# A minibinder against ribosomal protein S18-alanine N-acetyltransferase

The binder covers a stretch of β-strands on ribosomal protein S18-alanine N-acetyltransferase, along with neighboring loops and part of a helix. This surface mixes aromatic side chains with glutamates and arginines. All structures and binding effects here are computed rather than measured, and may be mistaken.

Target sequence: MILIGERLQLSPMQLGDIGEVRAIEIDVFPTPWPSNAYHRELTSNRSAHYLCLWRNGVIAAYGGLWGVGEEAHVTTIGVRRLDQGKGLGRVMFAALVTRAYDLGANFISLEVRPTNEVAIHLYESFGFKVMARRRGYYTDNGEDAMVMWSDLIHAPAFKARFLSIAGALEVEGFGPLPSAEWPRS

Starting binder, 70 residues: MNFPDDREKYSEDERPIYEAWADAHEFIYLYKNGLAYEVYPTDEAWDAGVRAYQKASRDFRKLMERRAAA

In silico complex, binder last:
């Protein structure tokens, strides 16, 4: 289903958003982070950058990046259960790629379950490729992780693909997201 | 659970690069499970973990670029 006529707004995650974000995480992920992890990320990890996607006044999705040298690592993407199947994961992932550009990253990486075909297809549509596997990565069932990387995000082909995807999205605040400091090496 | 064919994808010269990356990727695993702060409790230990991952990730990515060009 396509979100038509819906007002979508991106913003940096704030401390006051954590309760709503955690409610989504507990509902949609088998292994949610410890209760204090988001607070620690927002107050103590200068390299971490979290975003919220608002739909009709509520947080419908969230995601995060973590800067590790020239690489931005996608730490999480969550979509509220009632808002799934409406393309919001694609909007959130595009927002994270935009943030990676703003922060000066050269490459983007992530982990995904091999059984999560929807997410894998999403990442492949942005030009990400499976590069490796990590054995027993997911603690709930021992599933391996597929480790996926982008090409150089500044390469003309990657950039053209991304701009085509981003240009088709109707999201307020998508392009002019507030910048965060990139971590010093 | 094992990934028995991952090491088999790499030649003897390539395998140390893969294994170094897999070892360093443990930092990412710990981070994404909320455990990294316990294992790397000081800024110095944290920064060392980040540098190890950066080096291993760069070396592994260069290996993958060489394999794609061959």
């Amino acid at each position: 289903m396509i979100l038509i006529g819906e007002r979508l707004q991106l913003s940096p995650m704030q401390l006051g958003d954590i309760g709503e974000v955690r409610a989504i995480e507990i509902d949609v992920f088998p292994t949610p982070w410890p209760s204090n992890a988001y607070h620690r990320e927002l107050t103590s990890n200068r390299s971490a950058h979290y975003l919220c996607l608002w739909r009709n006044g509520v947080i419908a999705a969230y995601g995060g990046l973590w800067g590790v040298g020239e690489e931005a690592h996608v730490t999480t993407i969550g979509v509220r259960r009632l808002d799934q199947g409406k393309g919001l994961g694609r909007v959130m992932f595009a927002a994270l790629v935009t943030r990676a550009y703003d922060l000066g990253a050269n490459f983007i990486s992530l982990e995904v379950r091999p059984t999560n075909e929807v997410a894998i297809h999403l990442y492949e549509s942005f030009g990400f490729k499976v590069m490796a596997r990590r054995r027993g990565y997911y603690t709930d069932n021992g599933e391996d992780a597929m480790v996926m990387w982008s090409d150089l995000i500044h390469a003309p082909a990657f950039k053209a693909r991304f701009l085509s995807i981003a240009g088709a999205l109707e999201v307020e605040g998508f392009g002019p997201l507030p910048s965060a400091e990139w971590p010093r090496s | 659970m094992n990934f028995p064919d991952d090491r088999e994808k790499y030649s003897e010269d390539e395998r140390p690069i893969y294994e170094a990356w897999a070892d360093a990727h443990e930092f990412i695993y710990l981070y994404k499970n909320g455990l990294a702060y316990e294992v790397y409790p000081t800024d110095e230990a944290w920064d060392a973990g980040v540098r190890a991952y950066q080096k291993a990730s760069r070396d592994f990515r260069k290996l993958m670029e060489r394999r794609a060009a061959a």

Each mutant is compared with the template, the best design so far, which is initially the starting binder.

## Helix 1 and the flanking contacts

K32E with V50A yields a looser predicted binder. In binder helix 1, Lys32 forms a salt bridge with target Glu111. Glu32 hydrogen-bonds to target His73 and Tyr137 but puts a negative charge beside Glu111. Position 50, in helix 3, only grazes the target as either residue. Repulsion may contribute, though the two swaps are not separated.

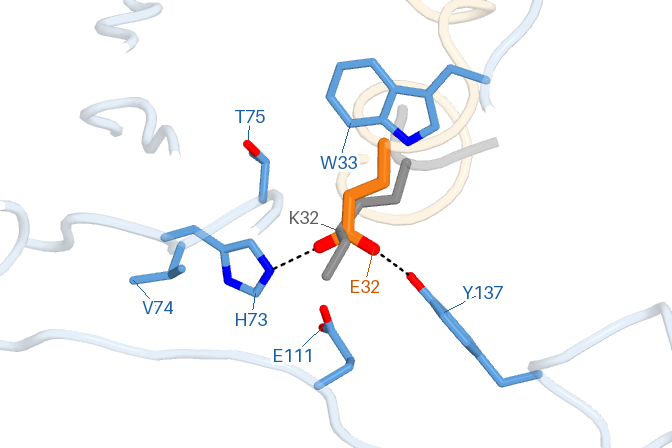
K32E near target Trp33, His73, Glu111 and Tyr137, with the old side chain gray, the new one orange and target residues blue. These views use one predicted model apiece and draw its polar contacts as dashes; the text counts only contacts that most of the models share.

In the F27A and Y53E mutant, modelled binding is much weaker than in the template. Binder Phe27, in helix 1, rests against target Trp66, while Tyr53, in helix 3, covers target Val68 and hydrogen-bonds to Glu71. The mutant cannot be placed reliably. Removing both rings and bringing an acid toward Glu71 is a plausible cause.

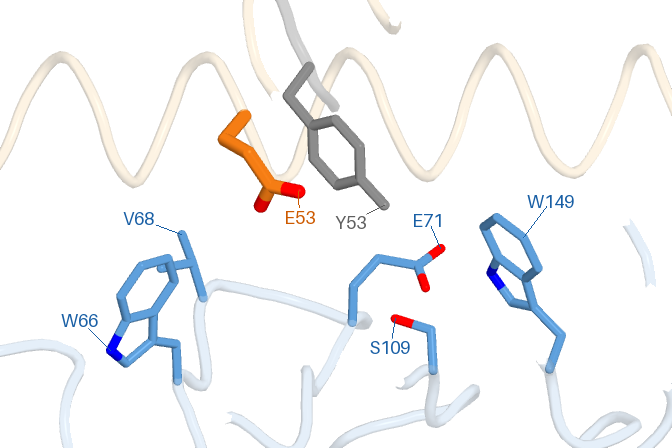
Y53E with target Trp66, Val68, Glu71 and Trp149.

For E26Y with I28L, the predicted outcome is essentially unchanged affinity, and the template stays. Both sit in helix 1. Binder Tyr26 gives up the glutamate's salt bridge to target Arg134, while Leu28 keeps the isoleucine's packing on target Trp66 and His73. New contacts from the binder's N-terminal loop may offset the losses.

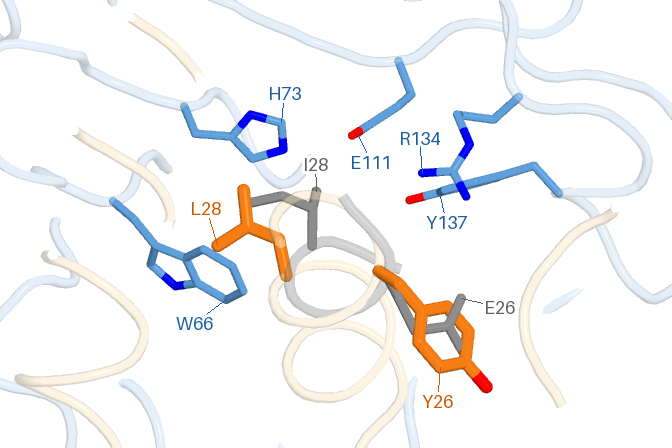
I28L and E26Y with target Trp66, His73 and Arg134.

After M1T and Y37K, predicted affinity is much lower. The binder's terminal Met1 only brushes the target, and Thr1 makes no lasting contact. In helix 2, Tyr37 lies against target Arg40 and hydrogen-bonds to Glu41. Lys37 loses both interactions and sets a positive charge near Arg40, which seems the likelier source of harm.

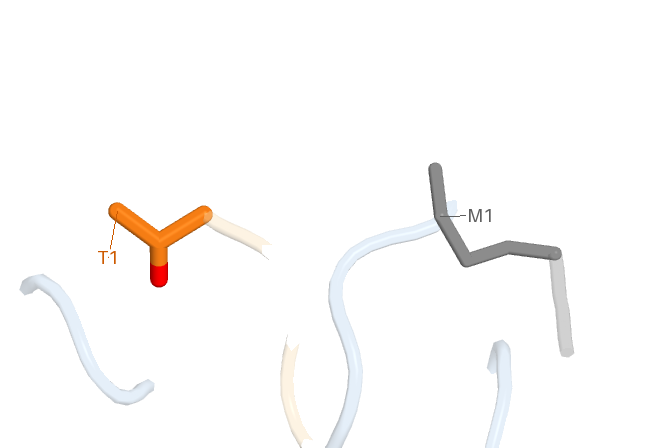
M1T, with the old binder laid onto the new pose and no target residue near enough to draw.

Y10L with Y31R is expected to yield a looser binder. In helix 1, binder Tyr31 hydrogen-bonds to target Glu41 and Asn45 and packs against Glu41, Trp66 and Thr75. Arg31 retains only the Trp66 contact, suggesting that a flexible cation replaces the ring poorly. Leu10, in a binder loop, loses a faint touch on target Met131.

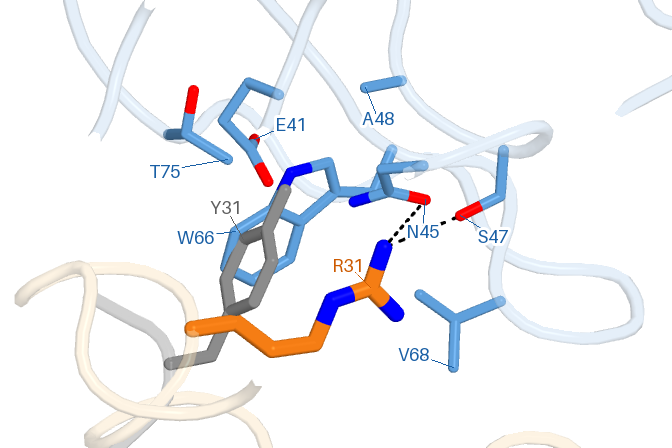
Y31R among target Glu41, Asn45, Trp66 and Thr75.

## Helices 2 and 3 and the target's glutamates

With S57L and R61K, both in helix 3, computed binding is much weaker. In the template, binder Ser57 hydrogen-bonds to target Glu71, and Arg61 pairs with target Glu70 while lying on Phe107. No dependable pose emerges for the mutant. Leucine cannot make the hydrogen bond and lysine lacks arginine's flat end, so either could be responsible.

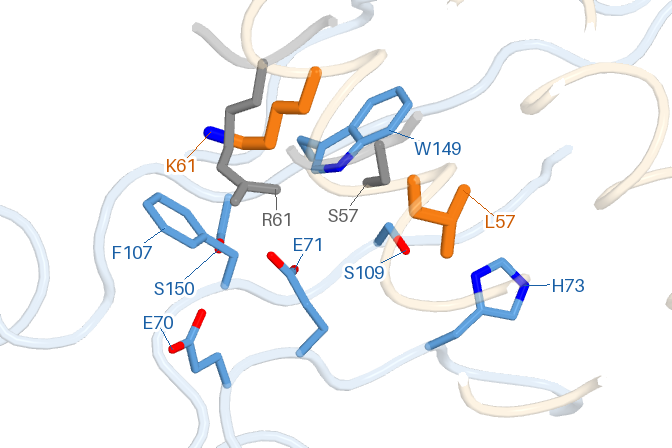
R61K and S57L with target Glu70, Glu71, Phe107 and Trp149.

For Y37V with Y53I, the prediction is a loss of affinity. Binder Val37 lets go of target Arg40 and Glu41. Binder Ile53 still touches target Glu71 but loses the hydrogen bond and the Val68 contact. The pose shifts, and binder His25 parts from target Glu111. These branched side chains probably lack the tyrosines' reach, and neither offers a hydroxyl.

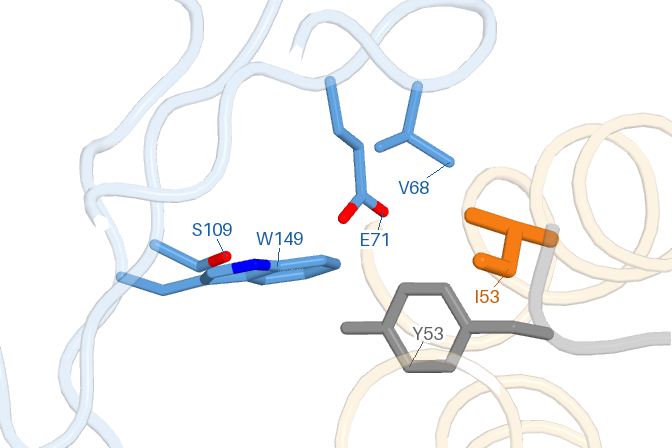
Y53I beside target Val68, Glu71, Ser109 and Trp149.

After N33S and R61M, modelled affinity is far lower. Binder position 33, in helix 1, stays marginal to the interface. Binder Met61 packs against target Phe107 and Trp149 but cannot keep the salt bridge to Glu70, and binder Tyr37 loses its hydrogen bond to target Glu41. Nonpolar packing may be an inadequate substitute for arginine here.

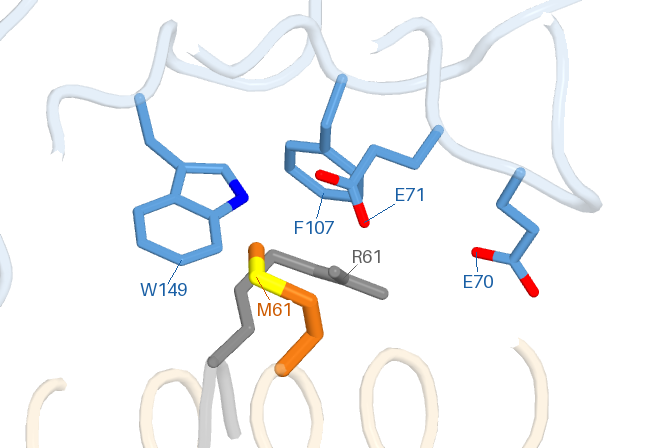
R61M with target Glu70, Glu71, Phe107 and Trp149.

F27Y with Y37D yields a much looser predicted binder. Binder Asp37 gains a salt bridge to target Arg40 but gives up the tyrosine's packing there and its bond to Glu41. Binder Tyr27 leaves target Trp66, and binder Tyr31 loses target Asn45 and Thr75. A matching charge apparently cannot repay these combined losses.

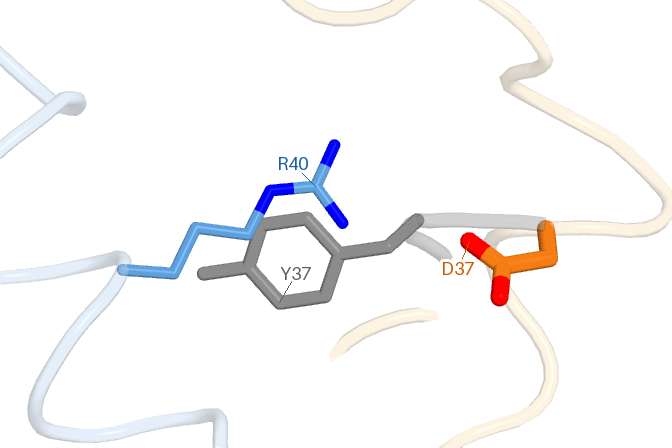
Y37D near target Arg40, with the old binder laid onto the new pose.

## The target's loops and adjoining strands

In the Y29K and Q54D mutant, predicted binding is stronger, and this becomes the template. In helix 1, Lys29 keeps the tyrosine's contact with target Tyr137 but drops Thr139. In helix 3, Asp54 keeps the glutamine's contact with target Gly69 but drops Val68, while binder Arg58 now reaches target Glu70. These contacts do not readily explain the gain.

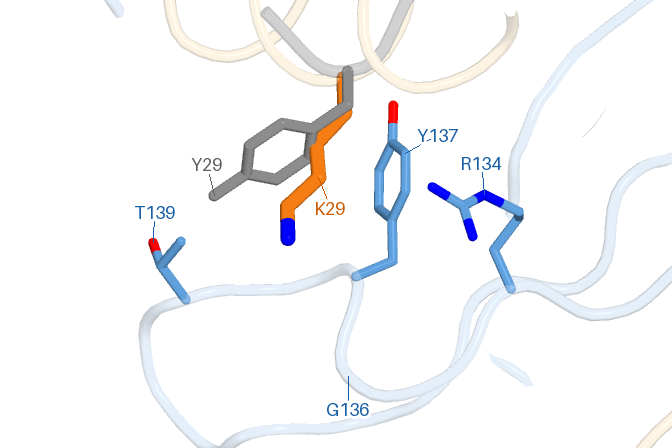
Y29K with target Arg134, Gly136, Tyr137 and Thr139.

For N33A with Y53R, the predicted outcome is a large loss of affinity. Binder Asn33 only skims target Pro34 and Thr139, whereas binder Tyr53 sits on target Val68 and Glu71. Arginine could in principle pair with Glu71, yet the mutant finds no convincing placement. The site may need the ring's shape more than a complementary charge.

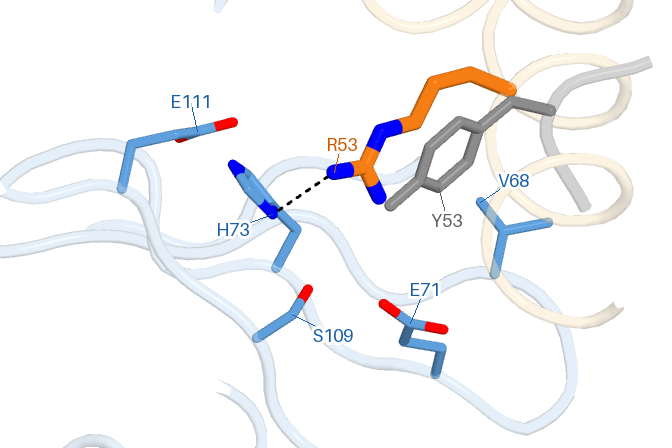
Y53R near target Val68, Glu71 and His73.

After W21E and Y31H, both in helix 1, expected affinity is much lower. Binder Trp21 spreads over target Ala132, Arg134 and Val147. Glu21 offers only a salt bridge to Arg134, which loses its bonds to binder His25 and Glu26. Binder His31 touches target Trp33 and Glu41 without the tyrosine's hydrogen bonds. Losing the broad indole plausibly unsettles the surrounding network.

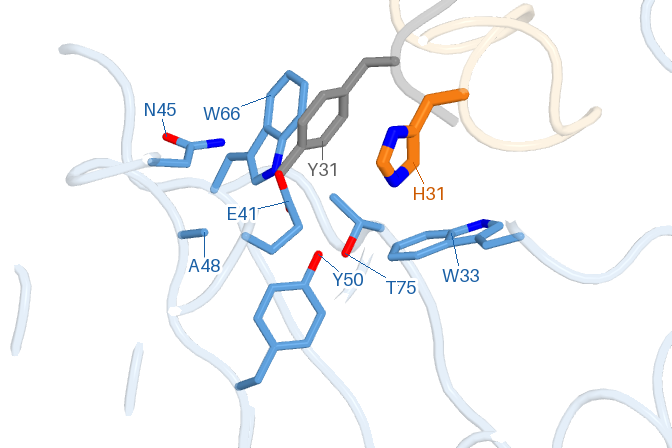
Y31H among target Trp33, Glu41, Asn45 and Trp66.

A22V with N33Q yields a tighter predicted binder, and both helix 1 swaps join the template. Binder Ala22 scarcely reaches target Arg134, whereas the larger Val22 packs against it. Binder Gln33, like the asparagine, only brushes target Pro34 and Thr139, and binder Arg58 now forms a salt bridge with target Glu70. The added packing and pairing may help, but neither swap is tested alone.

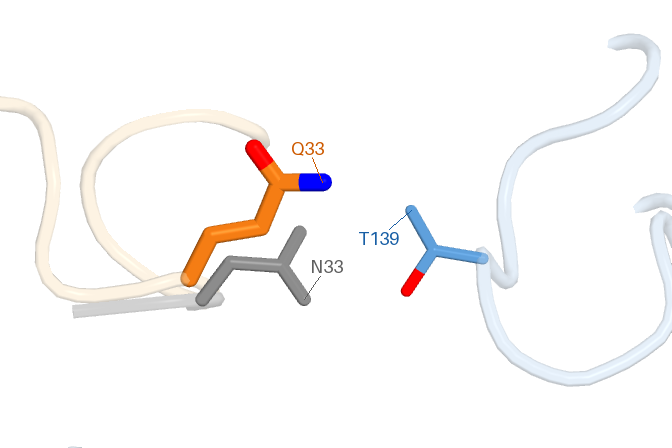
N33Q beside target Thr139.

## Helix 1 over target Trp66 and Glu111

With D5K and Y31F, modelled binding is weaker than in the template. In the binder's N-terminal loop, Asp5 pairs with target Arg135, while Lys5 makes no stable contact. Binder Phe31 still packs against target Glu41 and Trp66 but lacks the hydroxyl that bonds to Glu41, Asn45 and Tyr50. Either polar loss could account for the decline.

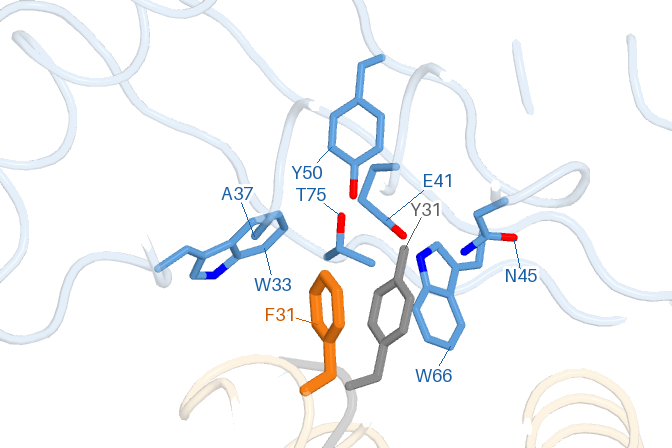
Y31F with target Trp33, Glu41, Asn45, Tyr50 and Trp66.

For Y31G with K32D, the prediction is about the same affinity, so the template stays. Binder Gly31 surrenders nearly all the tyrosine's contacts. Binder Asp32 trades the salt bridge to target Glu111 for a like-charge approach, but hydrogen-bonds to target His73 and Tyr137. Binder Leu35 and Ala36 settle onto target Pro34 and Trp66, respectively. Such repacking may compensate, so neither Tyr31 nor Lys32 appears indispensable.

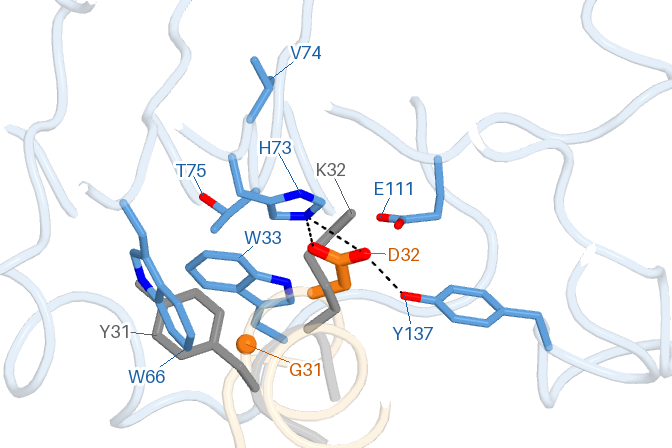
K32D and Y31G with target Trp33, Trp66, His73, Glu111 and Tyr137.

After H25N and F27Y, both in helix 1, computed affinity is much lower. Binder Asn25 preserves the histidine's hydrogen bonds to target Glu111 and Arg134 but loses its packing on Glu111 and Tyr137. Binder Tyr27 again leaves target Trp66. Reduced ring packing is a reasonable explanation, although the E26Y and I28L mutant loses the Phe27 contact without a net cost.

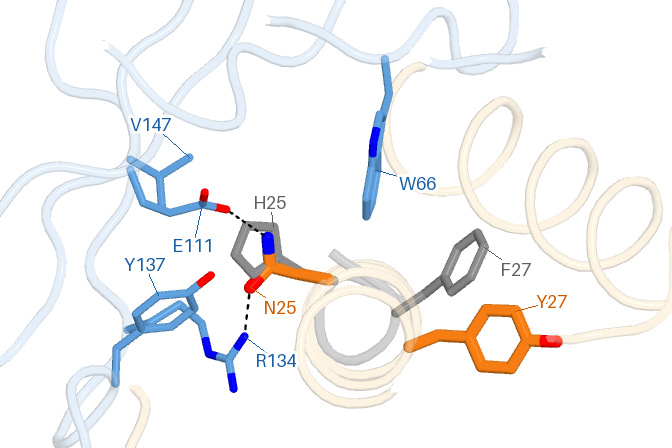
H25N and F27Y with target Trp66, Glu111, Arg134 and Tyr137.

## The whole interface

The best design carries A22V, Y29K, N33Q and Q54D, and is predicted to bind far better than the start, with a confidently modelled interface.

Final sequence: MNFPDDREKYSEDERPIYEAWVDAHEFIKLYKQGLAYEVYPTDEAWDAGVRAYDKASRDFRKLMERRAAA

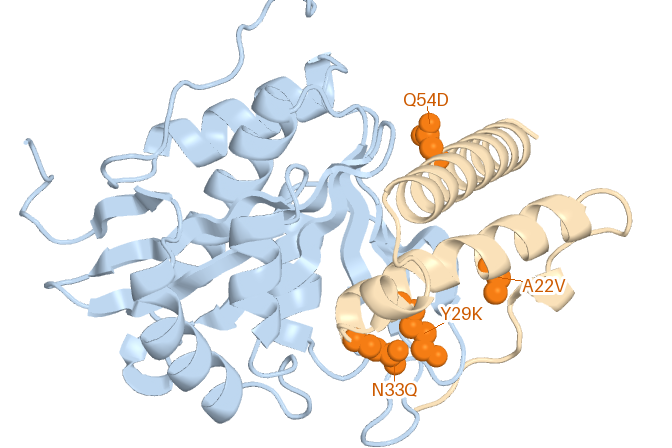
The final complex, with the target pale blue, the binder pale orange and side chains that differ from the start as orange spheres.

Because the swaps come in pairs, preferences at single positions are inferences. In binder helix 1, the predictions favor rings: Trp21 against target Ala132 and Val147, His25 between target Glu111 and Arg134, and Phe27 by target Trp66. In helices 2 and 3, they favor side chains that combine packing with polar bonds: Tyr37 for target Arg40 and Glu41, Tyr53 for target Val68 and Glu71, and Arg61 for target Phe107 and Glu70. Binder Ser57 adds a small hydrogen-bond donor for Glu71.

Around these anchors, the predictions favor binder Val22 with Gln33 and Lys29 with Asp54. Binder position 28 accepts isoleucine or leucine. Binder Tyr31 and Lys32 are sensible defaults, though glycine and aspartate together do about as well. The predictions argue against trading the aromatics at binder positions 21, 37 and 53 for charged side chains, even where a salt bridge forms, and against placing lysine next to target Arg40 or Arg135.